The target was a DUF3892 domain-containing protein from Polyangiaceae.

Target sequence: MANYIGCVEHEDGRIKKLRVYESKEWKTKDRKTVVSEIDDSKTEYYTWYYNPKTEKYESGPQVNVVWVNRVAFLRTDRNNYAADNLGSLPPLDRCPF

Starting nanobody (the binder, numbered sequentially): EVQLVESGGGLVQPGGSLRLSCAASGYTFSNLIMGWYRQAPGKGREFVAAIRTDGYTTYADSVKGRFTISRDNSKNTVYLQMNSLRAEDTAVYYCAAMPADDPMSLYWGQGTQVTVSS

The predicted pose of the binder on its target:
């Protein structure tokens, strides 16, 4: 079963916490945990987003860890840009999960 | 199979209040994540509020402070109390449910019309 990221909380322009679907439940994980799971444990994460045109939640692209100057970033592409980018996921205080 | 039936919609003047209800069946209600969405004419369906199985609530910025979602597990019902209603709240309001152990399944009610007009 794939893991999913449905919501993110930012602090100082970077992702701090993520609302993730894992092991048949939604739970909150910190950035460091998700980075380690993807990078060290090779856990597969995808975004989980609401598409208002289809009126469904849909799986988005795979989330990758990109290292820039020894700093890890969470991205749905593999560009070496020094910023997180998981698309337009809602913050935790507007998260339906 | 989750089934959802909304009620409580209607016509109300600006500044007024309405309480929507959504009765759920076909699943253990205490294990449903419940929510409300709305769709105005010509627009996509948008998030309004959600309540998790543990009771934690979240709201769209546009309704915070005015709307309150709540649940009564003994009645298998979720509510949306809408206060200080504005014309831009006019929409069809949909109840939504996601089983906590199957969040890939999203169930919708048929919707209830809320019209805020003088």

All structures and effects on binding here were computed predictions, not measurements.

## Step 1: R52E and P103Y

Predicted affinity class for R52E with P103Y: severely compromised. Binder Arg52, in CDR2, had lain against target Arg19 and Phe97, hydrogen-bonding to the latter's backbone, while Pro103 in CDR3 had rested on target Tyr21 and Trp26. Glutamate might have been expected to suit the positive Arg19, but the variant could not be placed reliably, leaving the cause unresolved. The starting design remained the current lead.

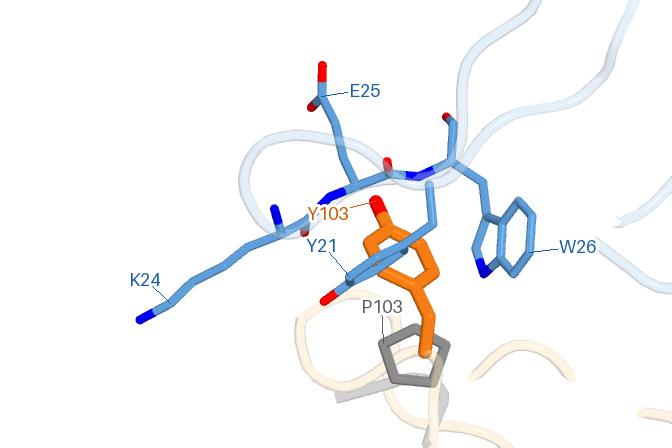
P103Y laid onto the earlier pose, with the old side chain gray, the new one orange, and target Tyr21, Lys24, Glu25 and Trp26 blue. The close-ups each come from a single predicted structure, whose polar contacts are dashed; the text counts only contacts that most of the models share.

## Step 2: T58S and D102N

The T58S and D102N changes were predicted to help binding. In CDR2, Ser58 kept threonine's hydrogen bond to the target's Cys95 backbone and its packing on Arg94 and Cys95, giving up Asp93. In CDR3, Asn102 only grazed target Tyr21, as aspartate had. Binder framework residues gained contacts with target Tyr50 and Glu55, though binder Phe47 left target Pro96. Neither edited site clearly explained the gain. Both edits entered the current lead.

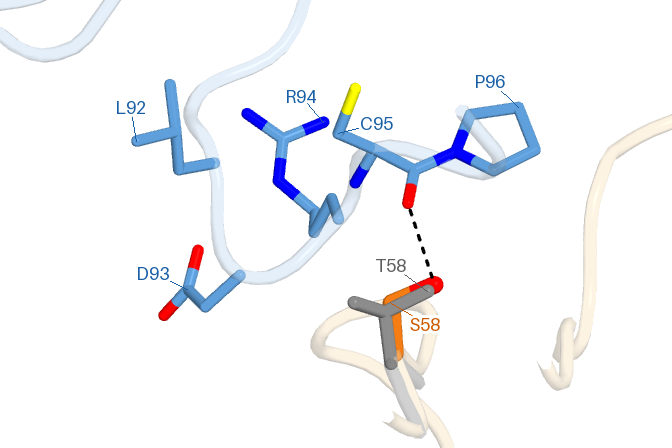
T58S beside target Leu92 through Pro96.

## Step 3: Y56N and P103K

With Y56N and P103K made, recognition of the target was predicted to deteriorate. Binder Tyr56 in CDR2 had brushed target Leu92 and Asp93; asparagine made no lasting contact. Lys103 retained proline's packing on target Tyr21, Trp26 and Trp48 and added Tyr4. Trading a rigid ring for a flexible chain may have carried a cost, but the contacts did not show one clearly. Neither edit was kept.

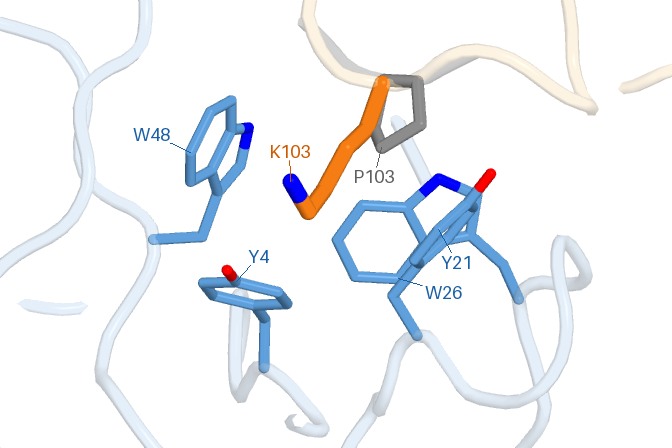
P103K among target Tyr4, Tyr21, Trp26 and Trp48.

## Step 4: S58W and P103L

Predicted affinity class for S58W with P103L: sharply compromised. No dependable complex emerged. Binder Ser58 had sat close enough to the target's Cys95 backbone to hydrogen-bond, so tryptophan plausibly lacked room. Leucine's effect on the target aromatics around Pro103 could not be separated out. The pair was dropped.

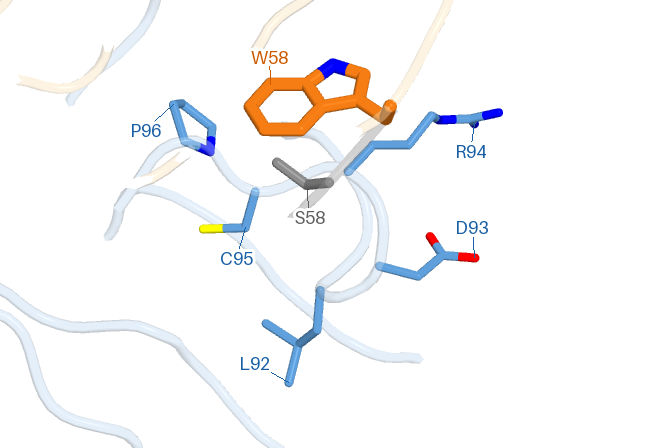
S58W beside target Leu92 through Pro96.

## Step 5: I33Y and R52D

The I33Y and R52D changes were predicted to hurt binding badly. Binder Ile33 in CDR1 had lightly touched target Trp26, Pro96 and Phe97, and Arg52 had held Phe97. The variant's placement was uncertain. Phe97 ends the target sequence, so an acid at 52 might have been repelled by its terminal carboxylate, as in step 1; tyrosine may also have crowded the site. Both were discarded.

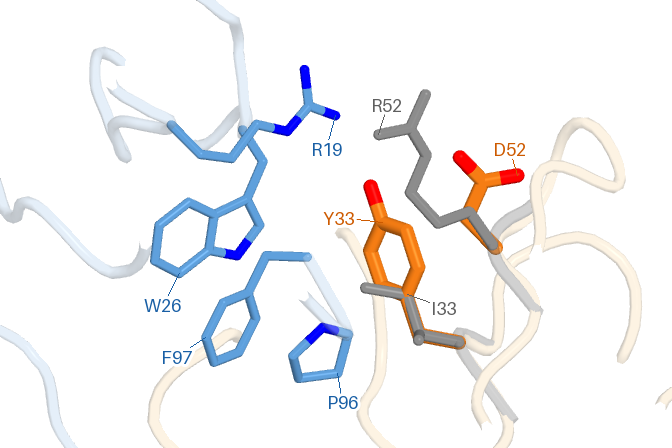
R52D and I33Y laid onto the earlier pose near target Arg19, Trp26, Pro96 and Phe97.

## Step 6: S58I and L106M

With S58I and L106M made, predicted recognition deteriorated greatly, and no credible pose was found. Isoleucine removed the hydroxyl and added bulk where binder Ser58 had met target Cys95. Methionine replaced the CDR3 leucine that had leaned on target Tyr57. Crowding at 58 would fit step 4, though neither edit was isolated. The current lead stood.

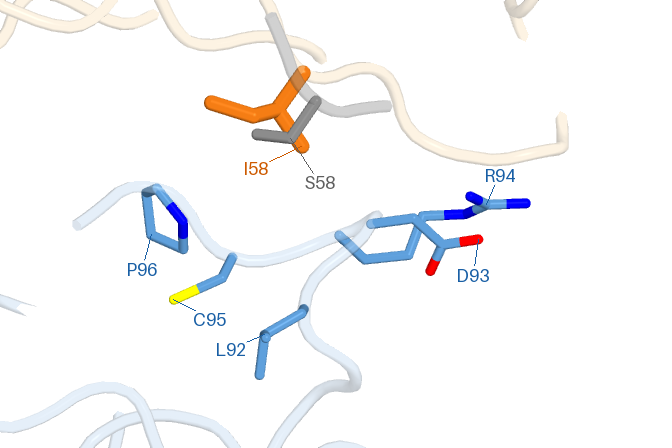
S58I beside target Leu92 through Pro96.

## Step 7: Y56V and L106Q

Predicted affinity class for Y56V with L106Q: improved. Binder Gln106 still packed on target Tyr57 and also hydrogen-bonded to its backbone, which leucine's side chain could not do. Val56 gave up tyrosine's faint contacts. Elsewhere, binder Ile33 settled on target Phe97 and binder Tyr37 on Tyr57, while binder Arg45 lost its salt bridge to target Glu55. The amide was a plausible contributor, though not tested alone. Both edits joined the current lead.

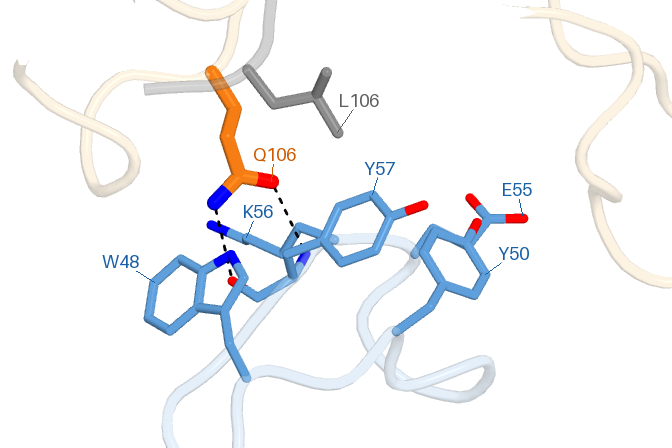
L106Q near target Trp48, Tyr50, Glu55, Lys56 and Tyr57.

## Step 8: P103G and Q106I

The P103G and Q106I changes were predicted to hurt binding severely. Without a side chain, binder Gly103 scarcely reached target Tyr21 and Trp26 and lost Trp48. Ile106 packed on target Tyr57 but forfeited the hydrogen bond, and binder Ile33 slipped off target Phe97. Both CDR3 anchors appeared weakened, and the edits were set aside.

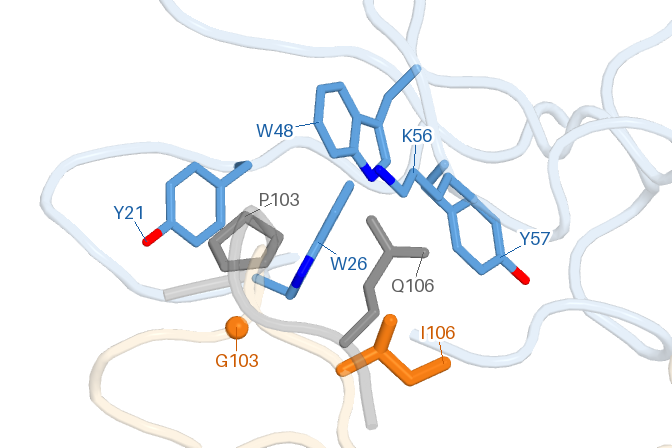
P103G and Q106I with target Tyr21, Trp26, Trp48, Lys56 and Tyr57.

## Step 9: M98F and M104Q

With M98F and M104Q made in CDR3, recognition was predicted to improve. Binder Phe98 spanned target Tyr57 and Phe97 as methionine had, perhaps fitting those rings better with a ring of its own. Gln104 kept methionine's packing on target Trp48 and added a hydrogen bond to Tyr4, which binder Pro103 now touched too. Either edit could have supplied the gain, and both passed into the current lead.

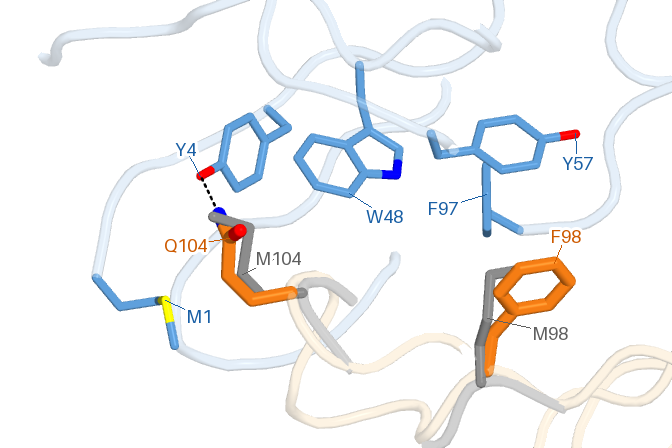
M98F and M104Q with target Met1, Tyr4, Trp48, Tyr57 and Phe97.

## Step 10: Q104F and Q106L

Predicted affinity class for Q104F with Q106L: compromised. Binder Phe104 packed on target Tyr4 and Trp48, and Leu106 on Tyr57, but both glutamine hydrogen bonds disappeared. Binder Arg45 also lost hydrogen bonds to target Tyr50 and Glu55, although its backbone gained one to Tyr50. Hydrophobic packing apparently did not make up for the amides. The glutamines stayed.

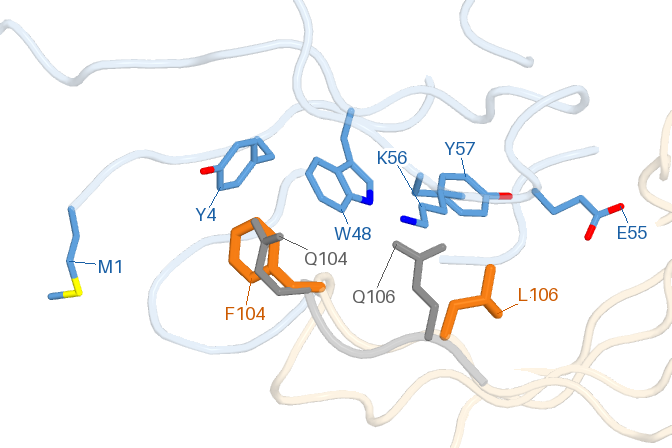
Q104F and Q106L with target Tyr4, Trp48, Glu55, Lys56 and Tyr57.

## Step 11: R52W and S58F

The R52W and S58F changes were predicted to hurt binding greatly. Binder Trp52 kept target Phe97, packed on Arg19 and hydrogen-bonded to the Pro96 backbone. Phe58, however, lost serine's hold on target Arg94 and Cys95 and met only Asp93, while binder Ile33 left Phe97. This again suggested that bulk at 58 disturbed the target's tail. Neither edit went forward.

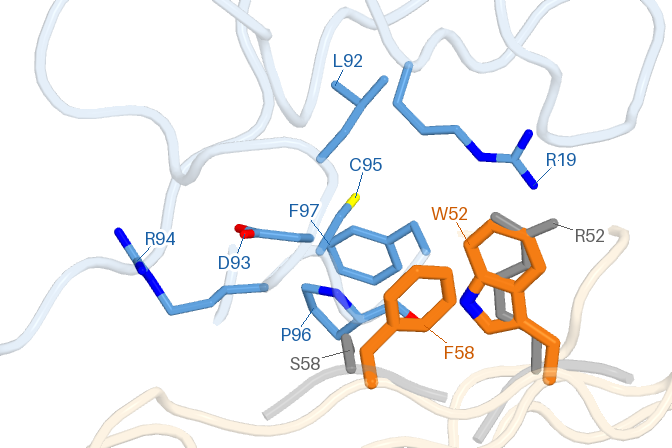
R52W and S58F with target Arg19 and Leu92 through Phe97.

## Step 12: R52D and Q106W

With R52D and Q106W made, predicted recognition deteriorated sharply. The edits put an acid beside target Phe97 and removed the binder amide that had bonded to the target's Tyr57 backbone. As with the earlier acids at 52, no trustworthy pose resulted, so new contacts could not be read. The current lead was retained.

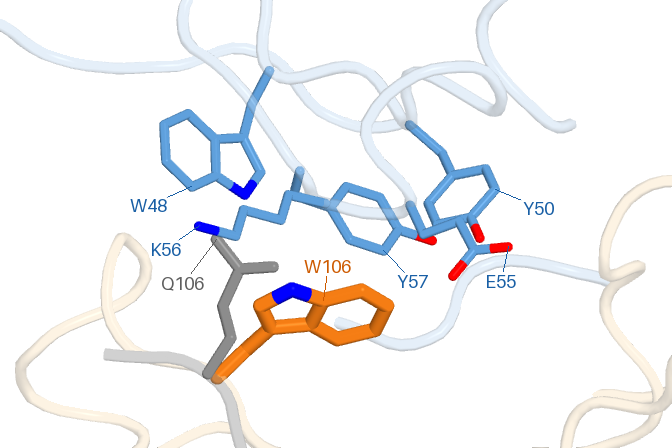
Q106W near target Trp48, Tyr50, Glu55, Lys56 and Tyr57.

## Step 13: I33V and F98Y

Predicted affinity class for I33V with F98Y: heavily compromised. The shorter binder Val33 lost target Phe97 and only skimmed Pro96. Tyr98 kept target Tyr57 but also lost Phe97. Removing one methyl and adding one hydroxyl thus cost Phe97 both of these partners, suggesting a snug, nonpolar fit. Both edits were abandoned.

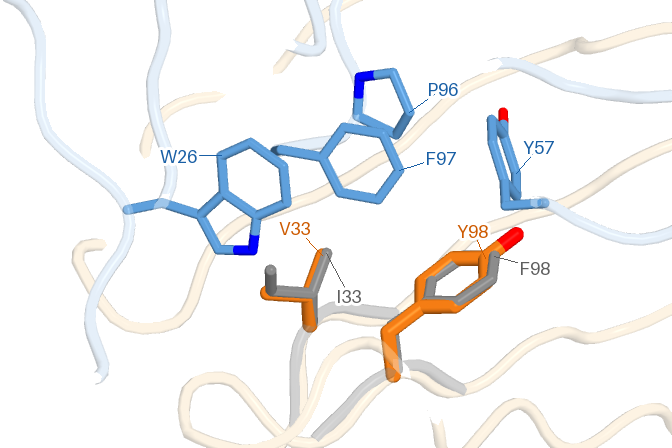
I33V and F98Y with target Trp26, Tyr57, Pro96 and Phe97.

## Step 14: A100M and Q106W

The A100M and Q106W changes were predicted to hurt binding. In CDR3, Met100 replaced alanine's glancing contacts with packing on target Glu25 and a backbone hydrogen bond to Tyr21, though binder Asp101 lost its own bond to Tyr21. Trp106 left target Tyr57 for Lys56, surrendering both packing and hydrogen bond. New framework bonds to target Glu55 apparently did not compensate. The pair was not kept.

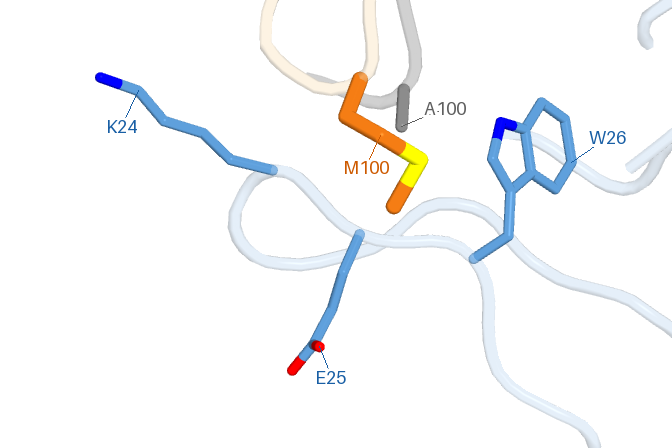
A100M beside target Lys24, Glu25 and Trp26.

## Step 15: A50M and P103Y

With A50M and P103Y made, recognition was predicted to deteriorate severely. Binder Met50 in CDR2 packed on target Pro96 like alanine, but binder Ile33 lost Phe97 and binder Tyr59 lost its backbone bond to target Asp93. Tyr103 hydrogen-bonded to target Tyr4 in place of Gln104 and gave up Trp26. Extra bulk at either site may have pried the surfaces apart. The current lead held.

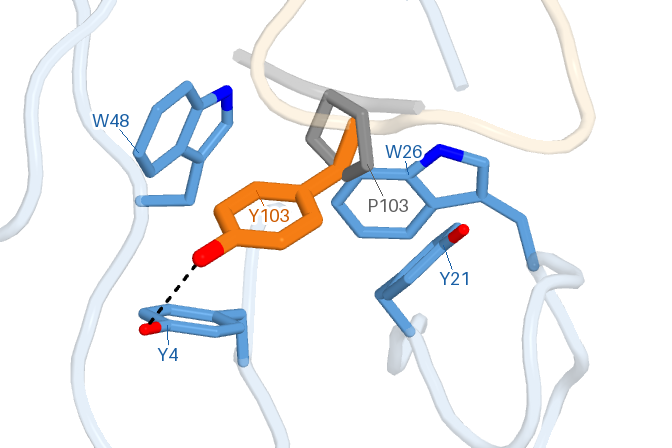
P103Y among target Tyr4, Tyr21, Trp26 and Trp48.

## Step 16: A100M and P103R

Predicted affinity class for A100M with P103R: essentially unaltered. Binder Arg103 hydrogen-bonded to target Tyr4 and left Trp26, which Met100 now covered along with Glu25. Binder Gln104 lost Tyr4 and Trp48. Contacts seemed to have changed hands without net gain, and neither edit was adopted. Methionine's tolerance here hinted that Q106W had caused the decline in step 14.

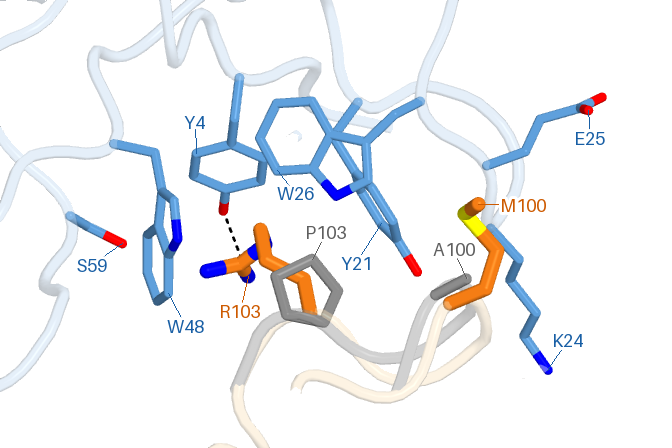
P103R and A100M with target Tyr4, Tyr21, Lys24, Glu25, Trp26 and Trp48.

## Step 17: R52M and P103I

The R52M and P103I changes were predicted to be roughly neutral for binding. Binder Met52 packed on target Pro96 and Phe97 without facing Arg19 with a like charge. Ile103 kept all four of proline's aromatic partners and added a backbone hydrogen bond to target Tyr21, while Gln104 again lost Tyr4 and Trp48. Neither a positive charge at 52 nor proline at 103 seemed essential. The current lead was unchanged.

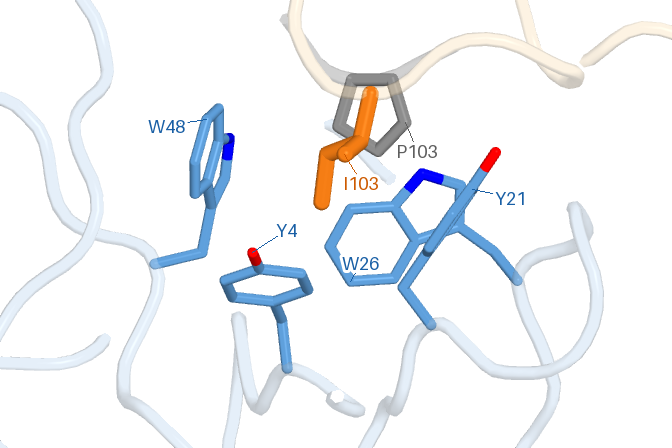
P103I among target Tyr4, Tyr21, Trp26 and Trp48.

## Step 18: A50H and D101L

With A50H and D101L made, predicted recognition deteriorated greatly. Binder Leu101 preserved aspartate's backbone hydrogen bond to target Tyr21, and His50 still touched Pro96. However, binder Arg52 lost target Phe97, and Ser58 its bond to Cys95. Together with step 15, this suggested that larger residues at 50 displaced the target's tail. Both edits were dropped.

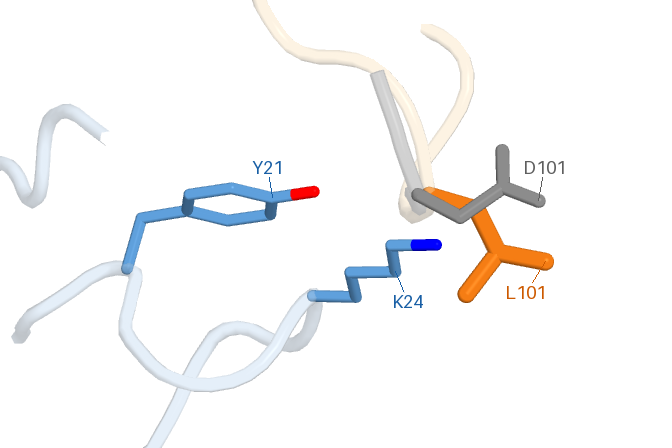
D101L beside target Tyr21 and Lys24.

## What the predictions favored

The best design overall came from step 9 and carried Y56V, T58S, M98F, D102N, M104Q and L106Q. It was predicted to bind far better than the start, with a confidently modelled interface.

Final sequence: EVQLVESGGGLVQPGGSLRLSCAASGYTFSNLIMGWYRQAPGKGREFVAAIRTDGVTSYADSVKGRFTISRDNSKNTVYLQMNSLRAEDTAVYYCAAFPADNPQSQYWGQGTQVTVSS

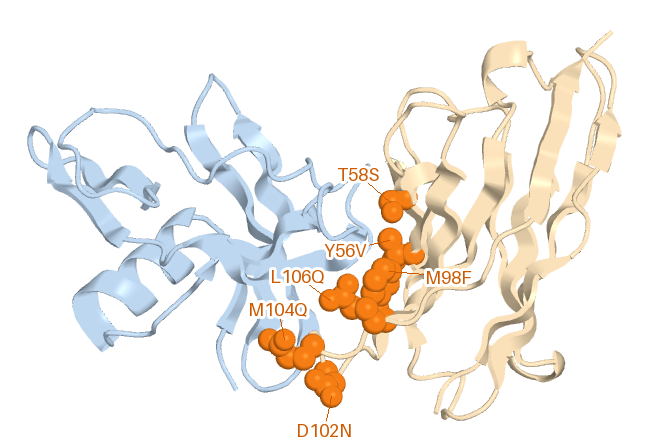
The final complex, with the target pale blue, the binder pale orange, and side chains that differ from the start as orange spheres.

Because edits came in pairs, preferences at single positions remained inferences. At the target's tail, Asp93 through Phe97, the predictions favored a close fit: a small hydroxyl residue at binder 58 for the Cys95 backbone, alanine at 50 against Pro96, and Ile33, Phe98 and arginine or methionine at 52 around Phe97. Binder Phe47, Tyr59 and Lys64 supported this stretch.

At the target's Tyr4, Tyr21, Trp26 and Trp48, they favored a side chain at binder 103 that covered the rings: proline, with isoleucine or arginine tolerated in the pairs tried. Glutamines, which could both pack and hydrogen-bond, were preferred at 104 and especially at 106, against target Tyr57. Binder framework Tyr37, Arg45 and Trp108 held target Tyr50, Glu55 and Tyr57.

The predictions argued against acids at binder 52, bulk at 50 or 58, glycine or tyrosine at 103, hydrophobic replacements for Gln106, and edits that loosened the packing around target Phe97.